User: The target is a DUF2251 domain-containing protein from Bacteroidota, possibly just one domain of it, and the binder is a 90-residue minibinder.

Target sequence: MKMYIYEEEIFYPGKDIFIDSTADNENAVVFEDNEETGYFYAVERSDGLEILDALHIYNVKNIVDKDKPSTLKILWSEDESIALLSINDYYHAHFDFKSKAGYCRTGFPENGSWAKVKERELTDDLLESISKK

Starting binder: LKELSQEQIEEIVETVKEKVREKEGDEEKVETVGETYEKYKSKGYSPTRLLFSLARVLIDLVDPDKLEDILFYLANGYLSSDSSSKKLEF

The predicted pose of the binder on its target:
């Protein structure tokens, strides 16, 4: 499955930022750094704004070299059913709007609207399986 | 493009706190929702951005089986008080 870059931004972890990407089918995602945490949200915009899930990406206090710029990318599959978050060309999070599932490297929060199973960890095996279909 | 008013978000927060109290029966969770709201309100977040702060804390605190109704209210409370189907400006 091919992925296409919809958003590419330079940012600094720990500096407030709020970046959205809305697909043509009204699926949407948001990346937020609220100066304490980085979060990635799944959103449905068909009849307003429904926040479906949220994935913990990082705690700012744990980031080294915060004074160096980072590159954020938001990618969508061709059918706009899958979104990926990349920071510095490393995949941190994945939303699948068809299966209603969210995965991230931290695996948190364990609870969530889209937490069908308790395991939310984004693995390289999962990313490989997405690319093959 | 209409934005959610400060009065509207305050009513949503109070209703969300009441729903958390009803479904979870845990006053510490209710307090955490209120503290999160006040924290980001004091940082100057818009009412729409505050919805994201609320959703994030709710997803962390509330049992998944009970969460959908609360998140649905969060979205529909906003839409119902505006009386028209408008997309929020991010």
């Amino acid at each position: 499955m091919k992925m296409y870059i919809y958003e590419e931004e330079i940012f600094y972890p720990g500096k407030d930022i709020f970046i959205d990407s809305t697909a043509d089918n009204e699926n949407a995602v948001v990346f937020e750094d609220n100066e304490e945490t980085g979060y990635f949200y799944a959103v449905e915009r068909s009849d307003g704004l429904e926040i479906l899930d949220a994935l913990h990406i990082y705690n700012v206090k744990n980031i080294v070299d915060k004074d160096k710029p980072s590159t954020l990318k938001i990618l969508w599959s061709e059918d706009e059913s899958i979104a990926l978050l990349s920071i510095n060309d490393y995949y941190h999070a994945h939303f699948d709007f068809k299966s209603k599932a969210g995965y991230c490297r931290t695996g948190f929060p364990e609870n969530g609207s889209w937490a069908k199973v308790k395991e939310r960890e984004l693995t390289d095996d999962l990313l490989e399986s997405i690319s093959k279909k | 493009l209409k934005e959610l008013s400060q009065e509207q978000i305050e009513e949503i927060v109070e209703t969300v706190k009441e729903k958390v109290r009803e479904k979870e029966g845990d006053e510490e969770k209710v307090e955490t929702v209120g503290e999160t709201y006040e924290k980001y309100k004091s940082k100057g977040y818009s009412p729409t951005r505050l919805l994201f702060s609320l959703a994030r804390v709710l997803i962390d605190l509330v049992d998944p089986d009970k969460l959908e109704d609360i998140l649905f209210y969060l979205a529909n409370g906003y839409l119902s008080s505006d009386s028209s189907s408008k997309k929020l400006e991010f």

Where does the binder sit?

Reply: Its third helix lies across target strands bearing Phe18, Val30, Tyr39, Tyr41, Val43 and Ile51. Its second helix meets the target loop from Asn34 to Glu36, and its fourth reaches the loop around Asn111. All structures and binding changes here are computational predictions, not experimental observations.

User: What does L51D+K86R do? The binder's Leu51, in helix 3, grazes target Ile51, and its loop residue Lys86 has no lasting contact.

Reply: The pair is predicted to diminish binding sharply, leaving no reliable pose. Aspartate may be unwelcome beside a hydrophobic patch on an acidic target, but the two mutations can't be judged separately. The starting binder remains the working design.

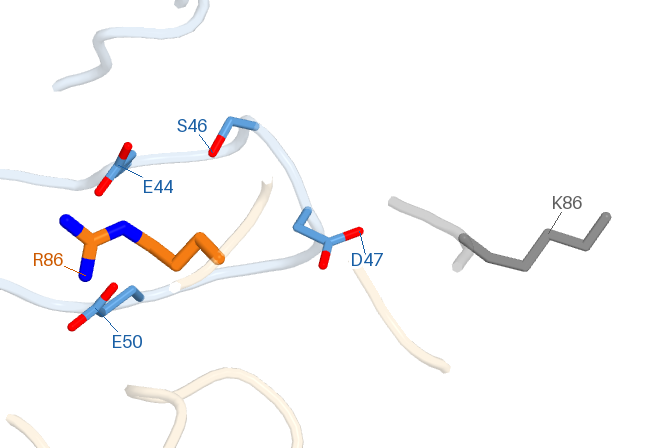
K86R, overlaid on the earlier pose near target Glu44, Ser46, Asp47 and Glu50, with the old side chain gray, the new one orange and target residues blue. The close-ups each come from a single predicted structure, whose polar contacts are dashed; the text goes by what most predictions agree on, which may be fewer bonds.

User: And Y40R? Tyr40, in binder helix 2, lies against target Asn34 and hydrogen-bonds to it.

Reply: It is predicted to diminish binding. Arginine still touches Asn34, but without the hydrogen bond. Despite new contacts with target Thr37 and Pro109, the binder's Lys43 loses its bond to the Asn34 backbone and its Arg56 lets go of target Tyr41. A flexible chain probably supports this edge less well than a ring.

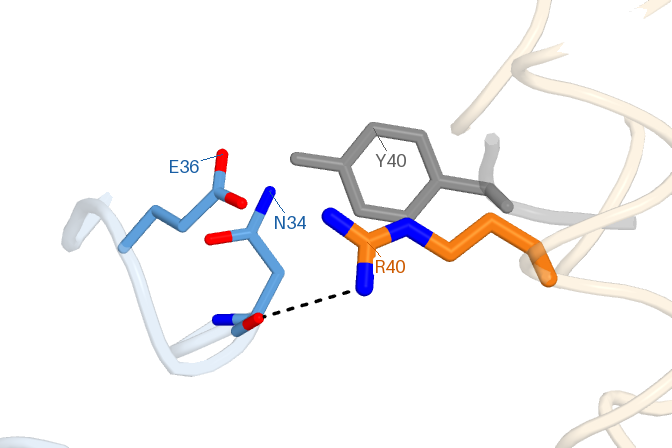
Y40R beside target Asn34 and Glu36.

User: L79Y changes a binder loop residue that only brushes target Asp47 and Gly48. What happens?

Reply: Predicted binding stays about level, so Leu79 remains. Tyrosine rests on Gly48 and hydrogen-bonds to the backbone of target Leu49, evidently adding little overall.

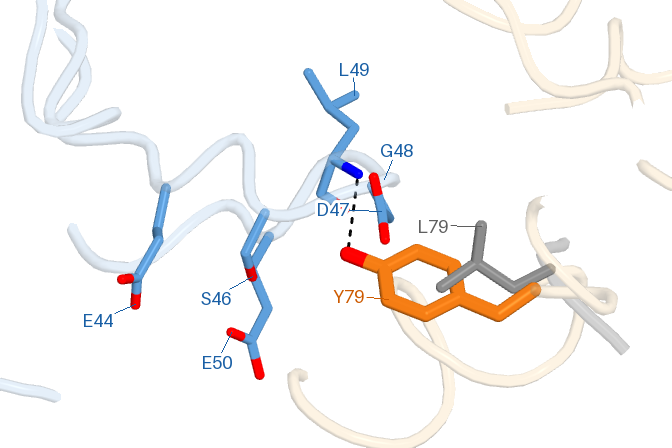
L79Y near target Asp47, Gly48 and Leu49.

User: What about L88Q, in the binder's C-terminal strand, where leucine has no regular partner on the target?

Reply: No real change in binding is predicted. Glutamine finds no partner either, and isn't kept.

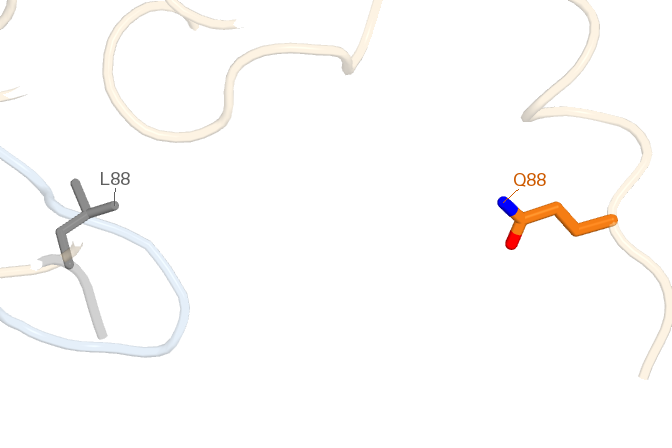
L88Q, with the old binder overlaid on the new pose and no target residue near enough to draw.

User: Arg49, in binder helix 3, forms salt bridges with target Asp16 and Glu32 and leans on Phe18. How does R49E fare?

Reply: It is predicted to diminish binding severely, and no convincing complex emerges. Glutamate would put negative charge between acidic side chains, probably turning attraction into repulsion.

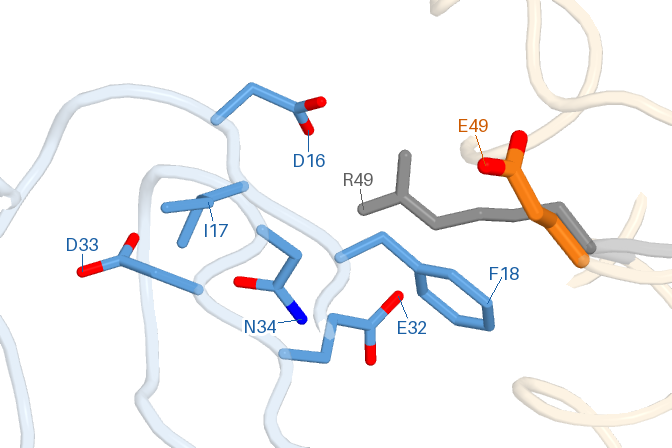
R49E, overlaid on the earlier pose by target Asp16, Phe18 and Glu32.

User: On the same helix, Phe52 nestles among target Phe18, Val30, Tyr41, Val43, Leu49 and Ile51. What does F52W do?

Reply: Here the prediction is greatly diminished binding, with no dependable placement of the binder. Tryptophan's larger ring probably doesn't fit a hydrophobic pocket that phenylalanine already fills.

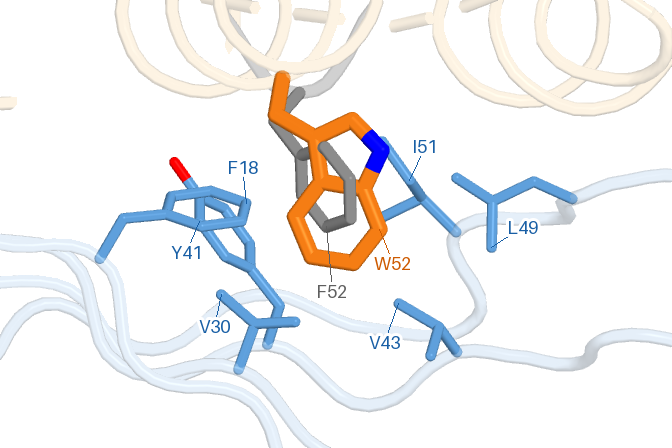
F52W among target Phe18, Val30, Tyr41, Val43, Leu49 and Ile51.

User: And Y40L, replacing the binder tyrosine that bonds to and covers target Asn34?

Reply: This mutant is predicted to diminish binding. Leucine makes no lasting contact. The binder's Lys43 trades target Asn34 and Glu35 for Glu36, and its Tyr45 loses a hydrogen bond to target Asp16. Hydrophobicity alone seems insufficient here.

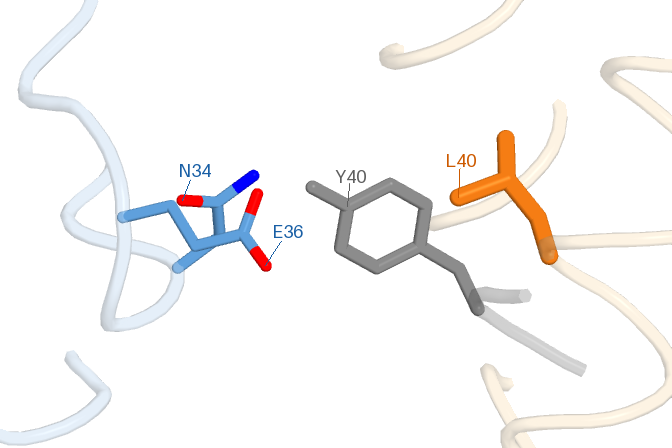
Y40L near target Asn34 and Glu36.

User: Asp60, in binder helix 3, just skims target Pro109 and Asn111. What comes of D60Q?

Reply: It is predicted to boost binding, and becomes the working design. Glutamine hydrogen-bonds to target Tyr39 and settles against Phe108 and Pro109, although the binder's Tyr40 loses its bond to target Asn34. The extra reach probably helps, as may shedding a negative charge near an acidic surface.

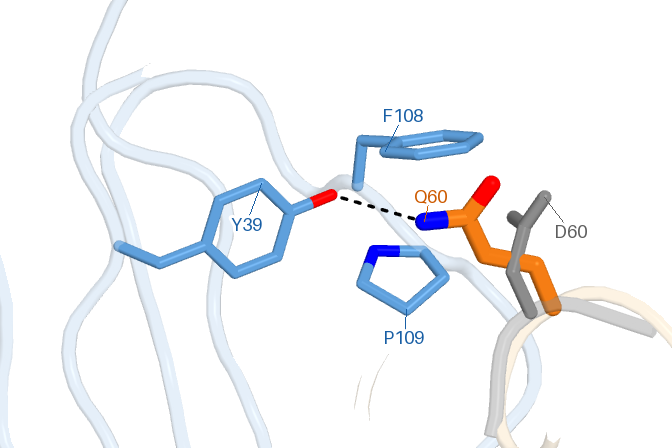
D60Q with target Tyr39, Phe108 and Pro109.

User: The binder's N-terminal Leu1 touches target Arg45 and Leu49. What about L1F?

Reply: Binding is expected to be much the same, so leucine stays. The ring also reaches target Phe18, Asp20 and Val30, and the binder's Tyr40 regains its hydrogen bond. Extra contact from a potentially mobile chain end may be worth little.

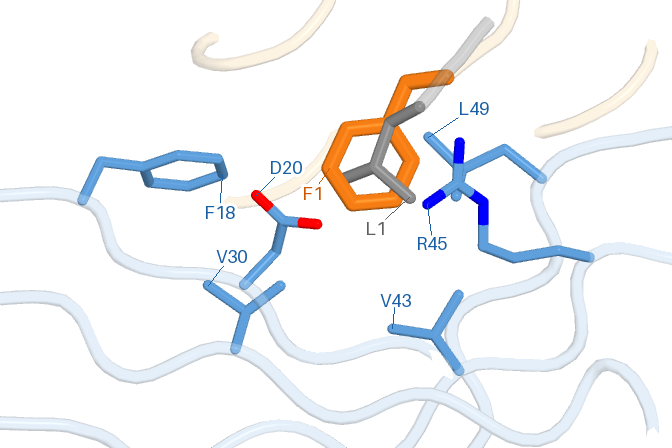
L1F by target Phe18, Asp20, Val30, Arg45 and Leu49.

User: R49E+F52L changes both the binder arginine bridging target Asp16 and Glu32 and the phenylalanine in the hydrophobic pocket. What results?

Reply: Together they are predicted to diminish binding drastically, with no trustworthy pose. R49E does that alone, so this mutant can't tell us whether leucine suits the pocket.

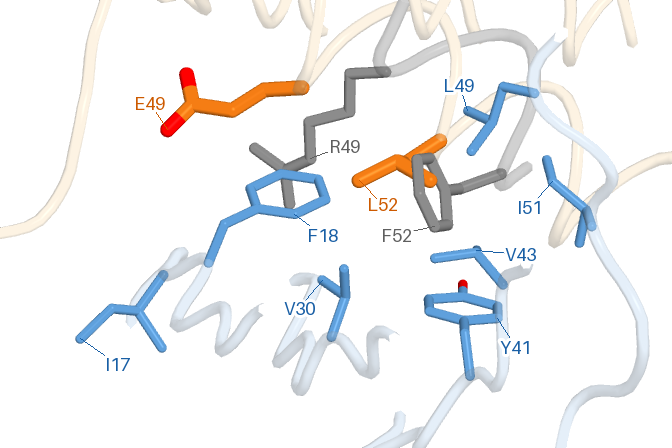
F52L and R49E, with target Phe18, Val30, Tyr41 and Ile51.

User: And R56Q? Arg56, in binder helix 3, lies against target Tyr39 and Tyr41 and hydrogen-bonds to the latter.

Reply: Predicted binding is heavily diminished, and the binder finds no definite position. Glutamine is shorter and neutral, so it probably can't reproduce arginine's broad, positively charged contact with the aromatic rings.

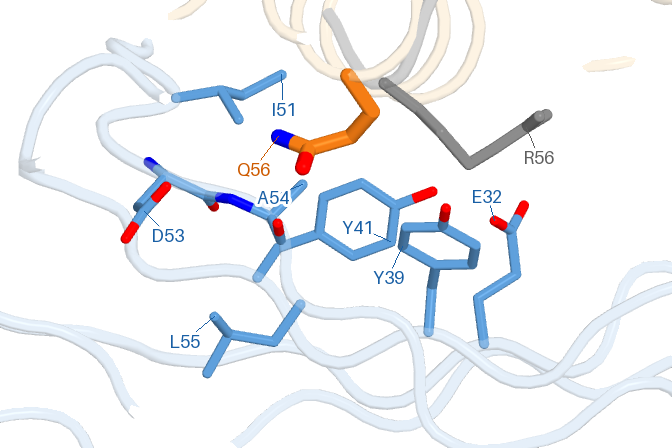
R56Q, overlaid on the earlier pose near target Glu32, Tyr39, Tyr41 and Asp53.

User: What does K43H+L67E do? The binder's Lys43, in helix 2, bonds to the target's Asn34 backbone and pairs with Glu35, while Leu67, in helix 4, rests on target Gly112 and Ser113.

Reply: The combination is predicted to diminish binding. The binder adopts a different pose, in which neither new residue holds on to the target. Losing the salt bridge or charging a hydrophobic contact could each be responsible.

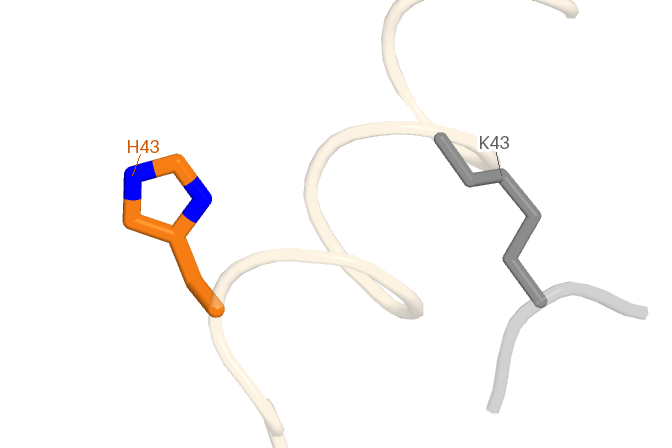
K43H, with the old binder overlaid on the new pose and no target residue within drawing range.

User: How about R49Y, putting a ring where the binder's arginine meets target Asp16, Phe18 and Glu32?

Reply: It is predicted to diminish binding steeply, with no credible pose. Tyrosine might lie against Phe18 but cannot form salt bridges. Alongside R49E, this suggests the site needs a positive charge, and that merely avoiding a negative one isn't enough.

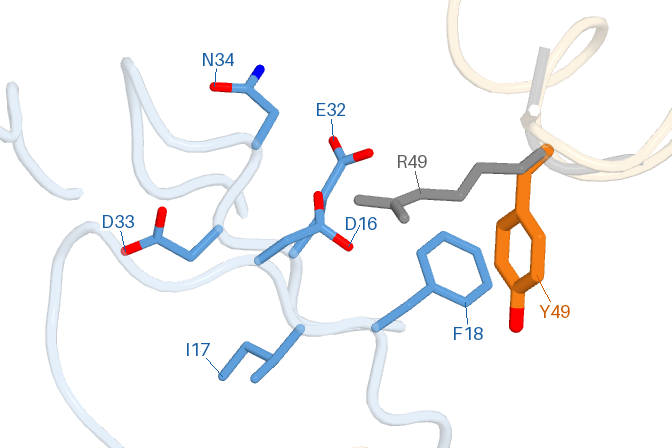
R49Y, overlaid on the earlier pose beside target Asp16, Phe18 and Glu32.

User: In the working design, the binder's Tyr40 rests on target Asn34 without a hydrogen bond. What happens with Y40N?

Reply: Diminished binding is the prediction. Asparagine has no stable contact, and the binder's Leu1 slips off target Leu49. Like arginine and leucine, it lacks the broad ring that this spot appears to favor.

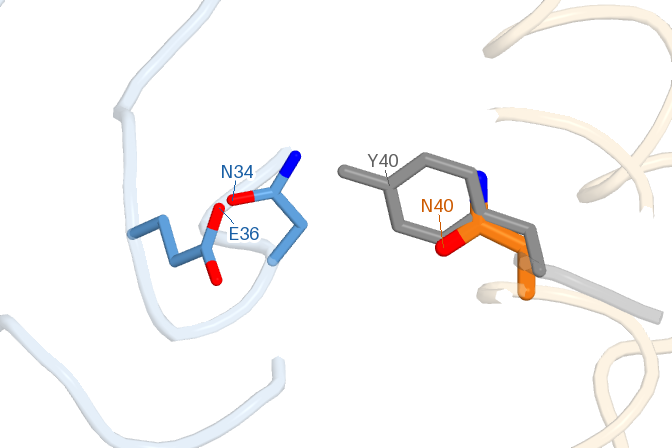
Y40N near target Asn34 and Glu36.

User: Ala75, in a binder loop, touches target Leu49 and Glu50. What does A75R do?

Reply: This mutation is predicted to boost binding, and joins D60Q in the working design. Arginine forms a salt bridge with target Asp47, plausibly suiting this acidic loop. Elsewhere, the binder's Ile59 and Val62 backbones gain hydrogen bonds to target Asn111, and its Tyr78 meets target Leu49, so the benefit may not be purely local.

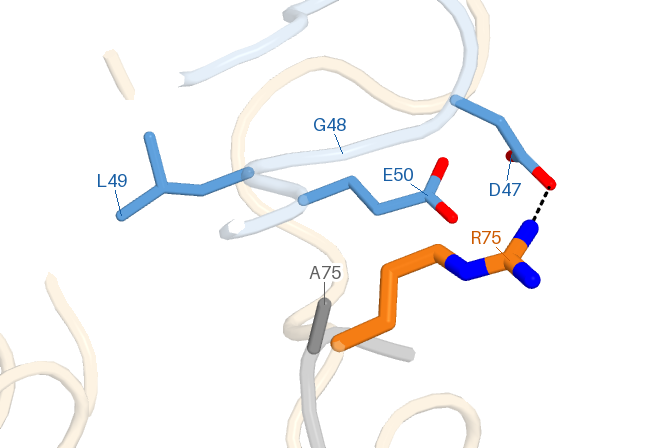
A75R with target Asp47, Gly48, Leu49 and Glu50.

User: And Y40F+L67I? The binder's Tyr40 sits on target Asn34, and its Leu67 on Gly112 and Ser113.

Reply: Predicted binding barely moves, and neither mutation is kept. Phenylalanine still covers Asn34, while isoleucine touches only Ser113, and the backbone bonds to target Asn111 disappear. The result suggests that the ring at position 40 matters more than its hydroxyl.

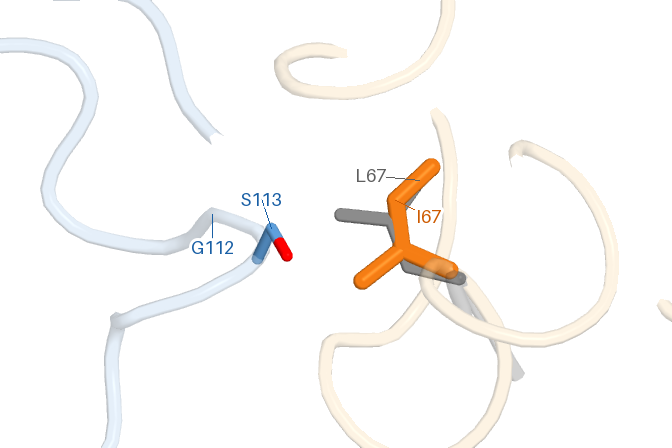
L67I beside target Gly112 and Ser113.

User: The binder's Gln60 hydrogen-bonds to target Tyr39 and touches Phe108 and Pro109. What about Q60Y?

Reply: It is predicted to leave binding essentially unchanged, so glutamine stays. Tyrosine lies against target Tyr39, Ala54 and Pro109 and bonds to the backbones of Ala54 and His56, while neighboring contacts reshuffle. Either neutral side chain, longer than aspartate and able to hydrogen-bond, seems to serve.

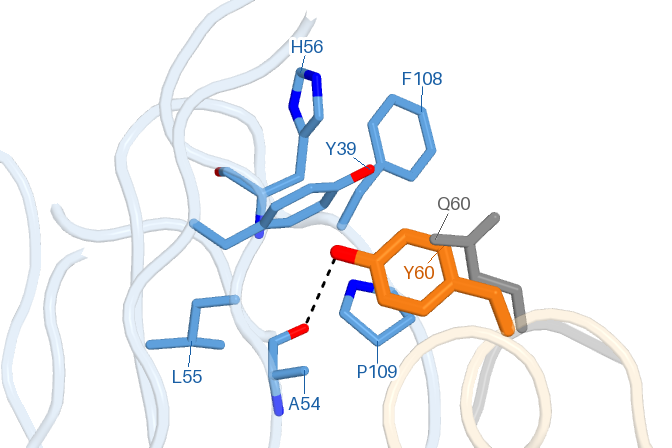
Q60Y among target Tyr39, Ala54, His56 and Pro109.

User: What does L51Q+F72S do? The binder's Leu51 grazes target Leu49 and Ile51, and Phe72, in helix 4, has no persistent target contact.

Reply: The pair is predicted to boost binding, and both enter the working design. Glutamine still only grazes those residues, and serine stays clear of the target. The pose shifts: the binder's Tyr45 settles against target Asp16, while the backbone bonds to target Asn111 and the binder's Tyr78 contact are lost. These contacts don't explain the gain, and neither mutation can be credited alone.

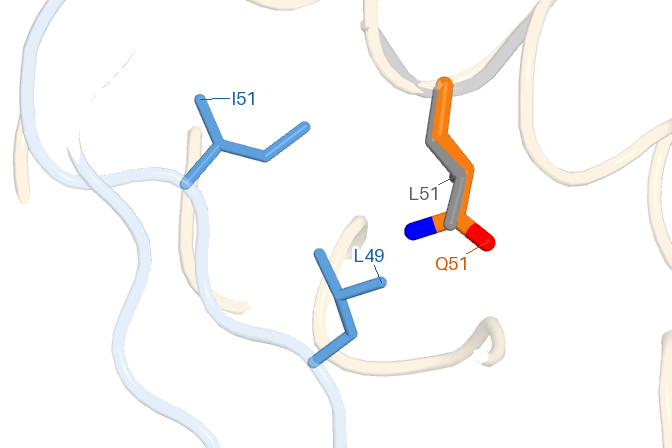
L51Q near target Leu49 and Ile51.

User: And L1P+F90M? The binder's Leu1 now touches target Gly48. Its strand residue Phe90 pairs backbones with target Met3 and lies against Met3, Tyr91 and Ser131.

Reply: Little difference in binding is predicted, and the working design stands. Proline loses the Gly48 contact. Methionine gives up Ser131 but keeps the rest, including the backbone pairing, which may explain the tolerance.

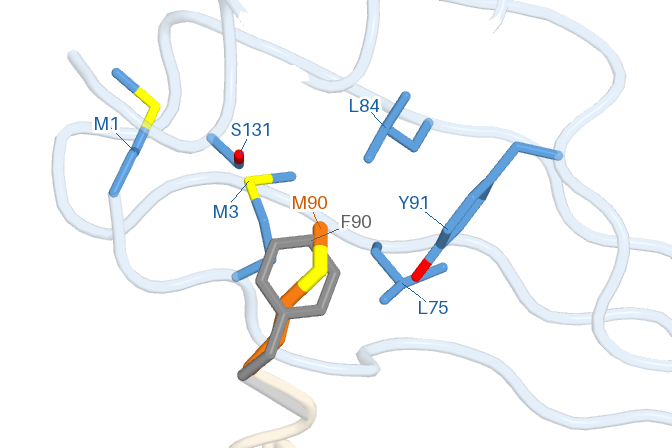
F90M with target Met3, Tyr91 and Ser131.

User: Which design comes out best overall?

Reply: The one carrying L51Q+D60Q+F72S+A75R, which is predicted to bind far better than the starting binder.

Its sequence: LKELSQEQIEEIVETVKEKVREKEGDEEKVETVGETYEKYKSKGYSPTRLQFSLARVLIQLVDPDKLEDILSYLRNGYLSSDSSSKKLEF

In its confidently modelled interface, Arg75 forms its salt bridge with target Glu50 and pairs backbones with Leu49. The binder's tail is also engaged: Leu79 rests on target Phe18 and Val30, Lys86 bridges to Asp24 and Glu80, and the C-terminal strand pairs with target Met3 and Ile5.

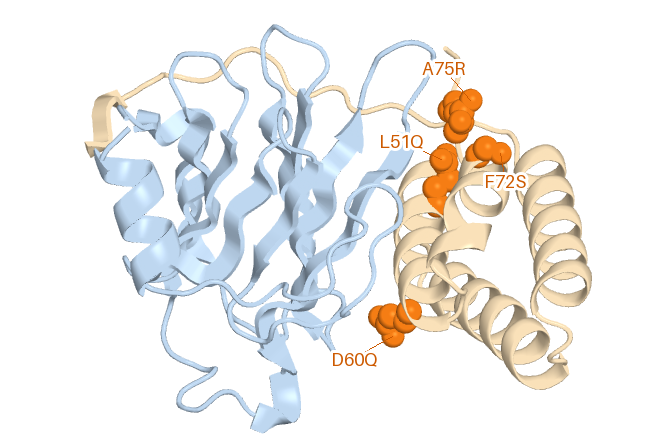
The whole final complex, with the target pale blue, the binder pale orange and side chains that differ from the start as orange spheres.

User: So what does this target want from a binder?

Reply: The predictions favor an interface carried by binder helix 3, with Arg49 against target Asp16 and Glu32, Phe52 in the hydrophobic pocket, and Arg56 across Tyr39 and Tyr41. Around that core, they favor an aromatic ring at binder position 40, neutral glutamine or tyrosine at 60, and arginine at 75 beside the target's acidic loop. Gln51 and Ser72 are supported only as a pair, as is keeping Lys43 with a hydrophobic residue at 67. The chain ends tolerate the mutations tried at 1, 88 and 90.

They argue against removing the positive charge at 49 or 56, enlarging 52 to tryptophan, or giving up the ring at 40. Added negative charge also looks risky on this acidic surface, though only R49E tests that in isolation.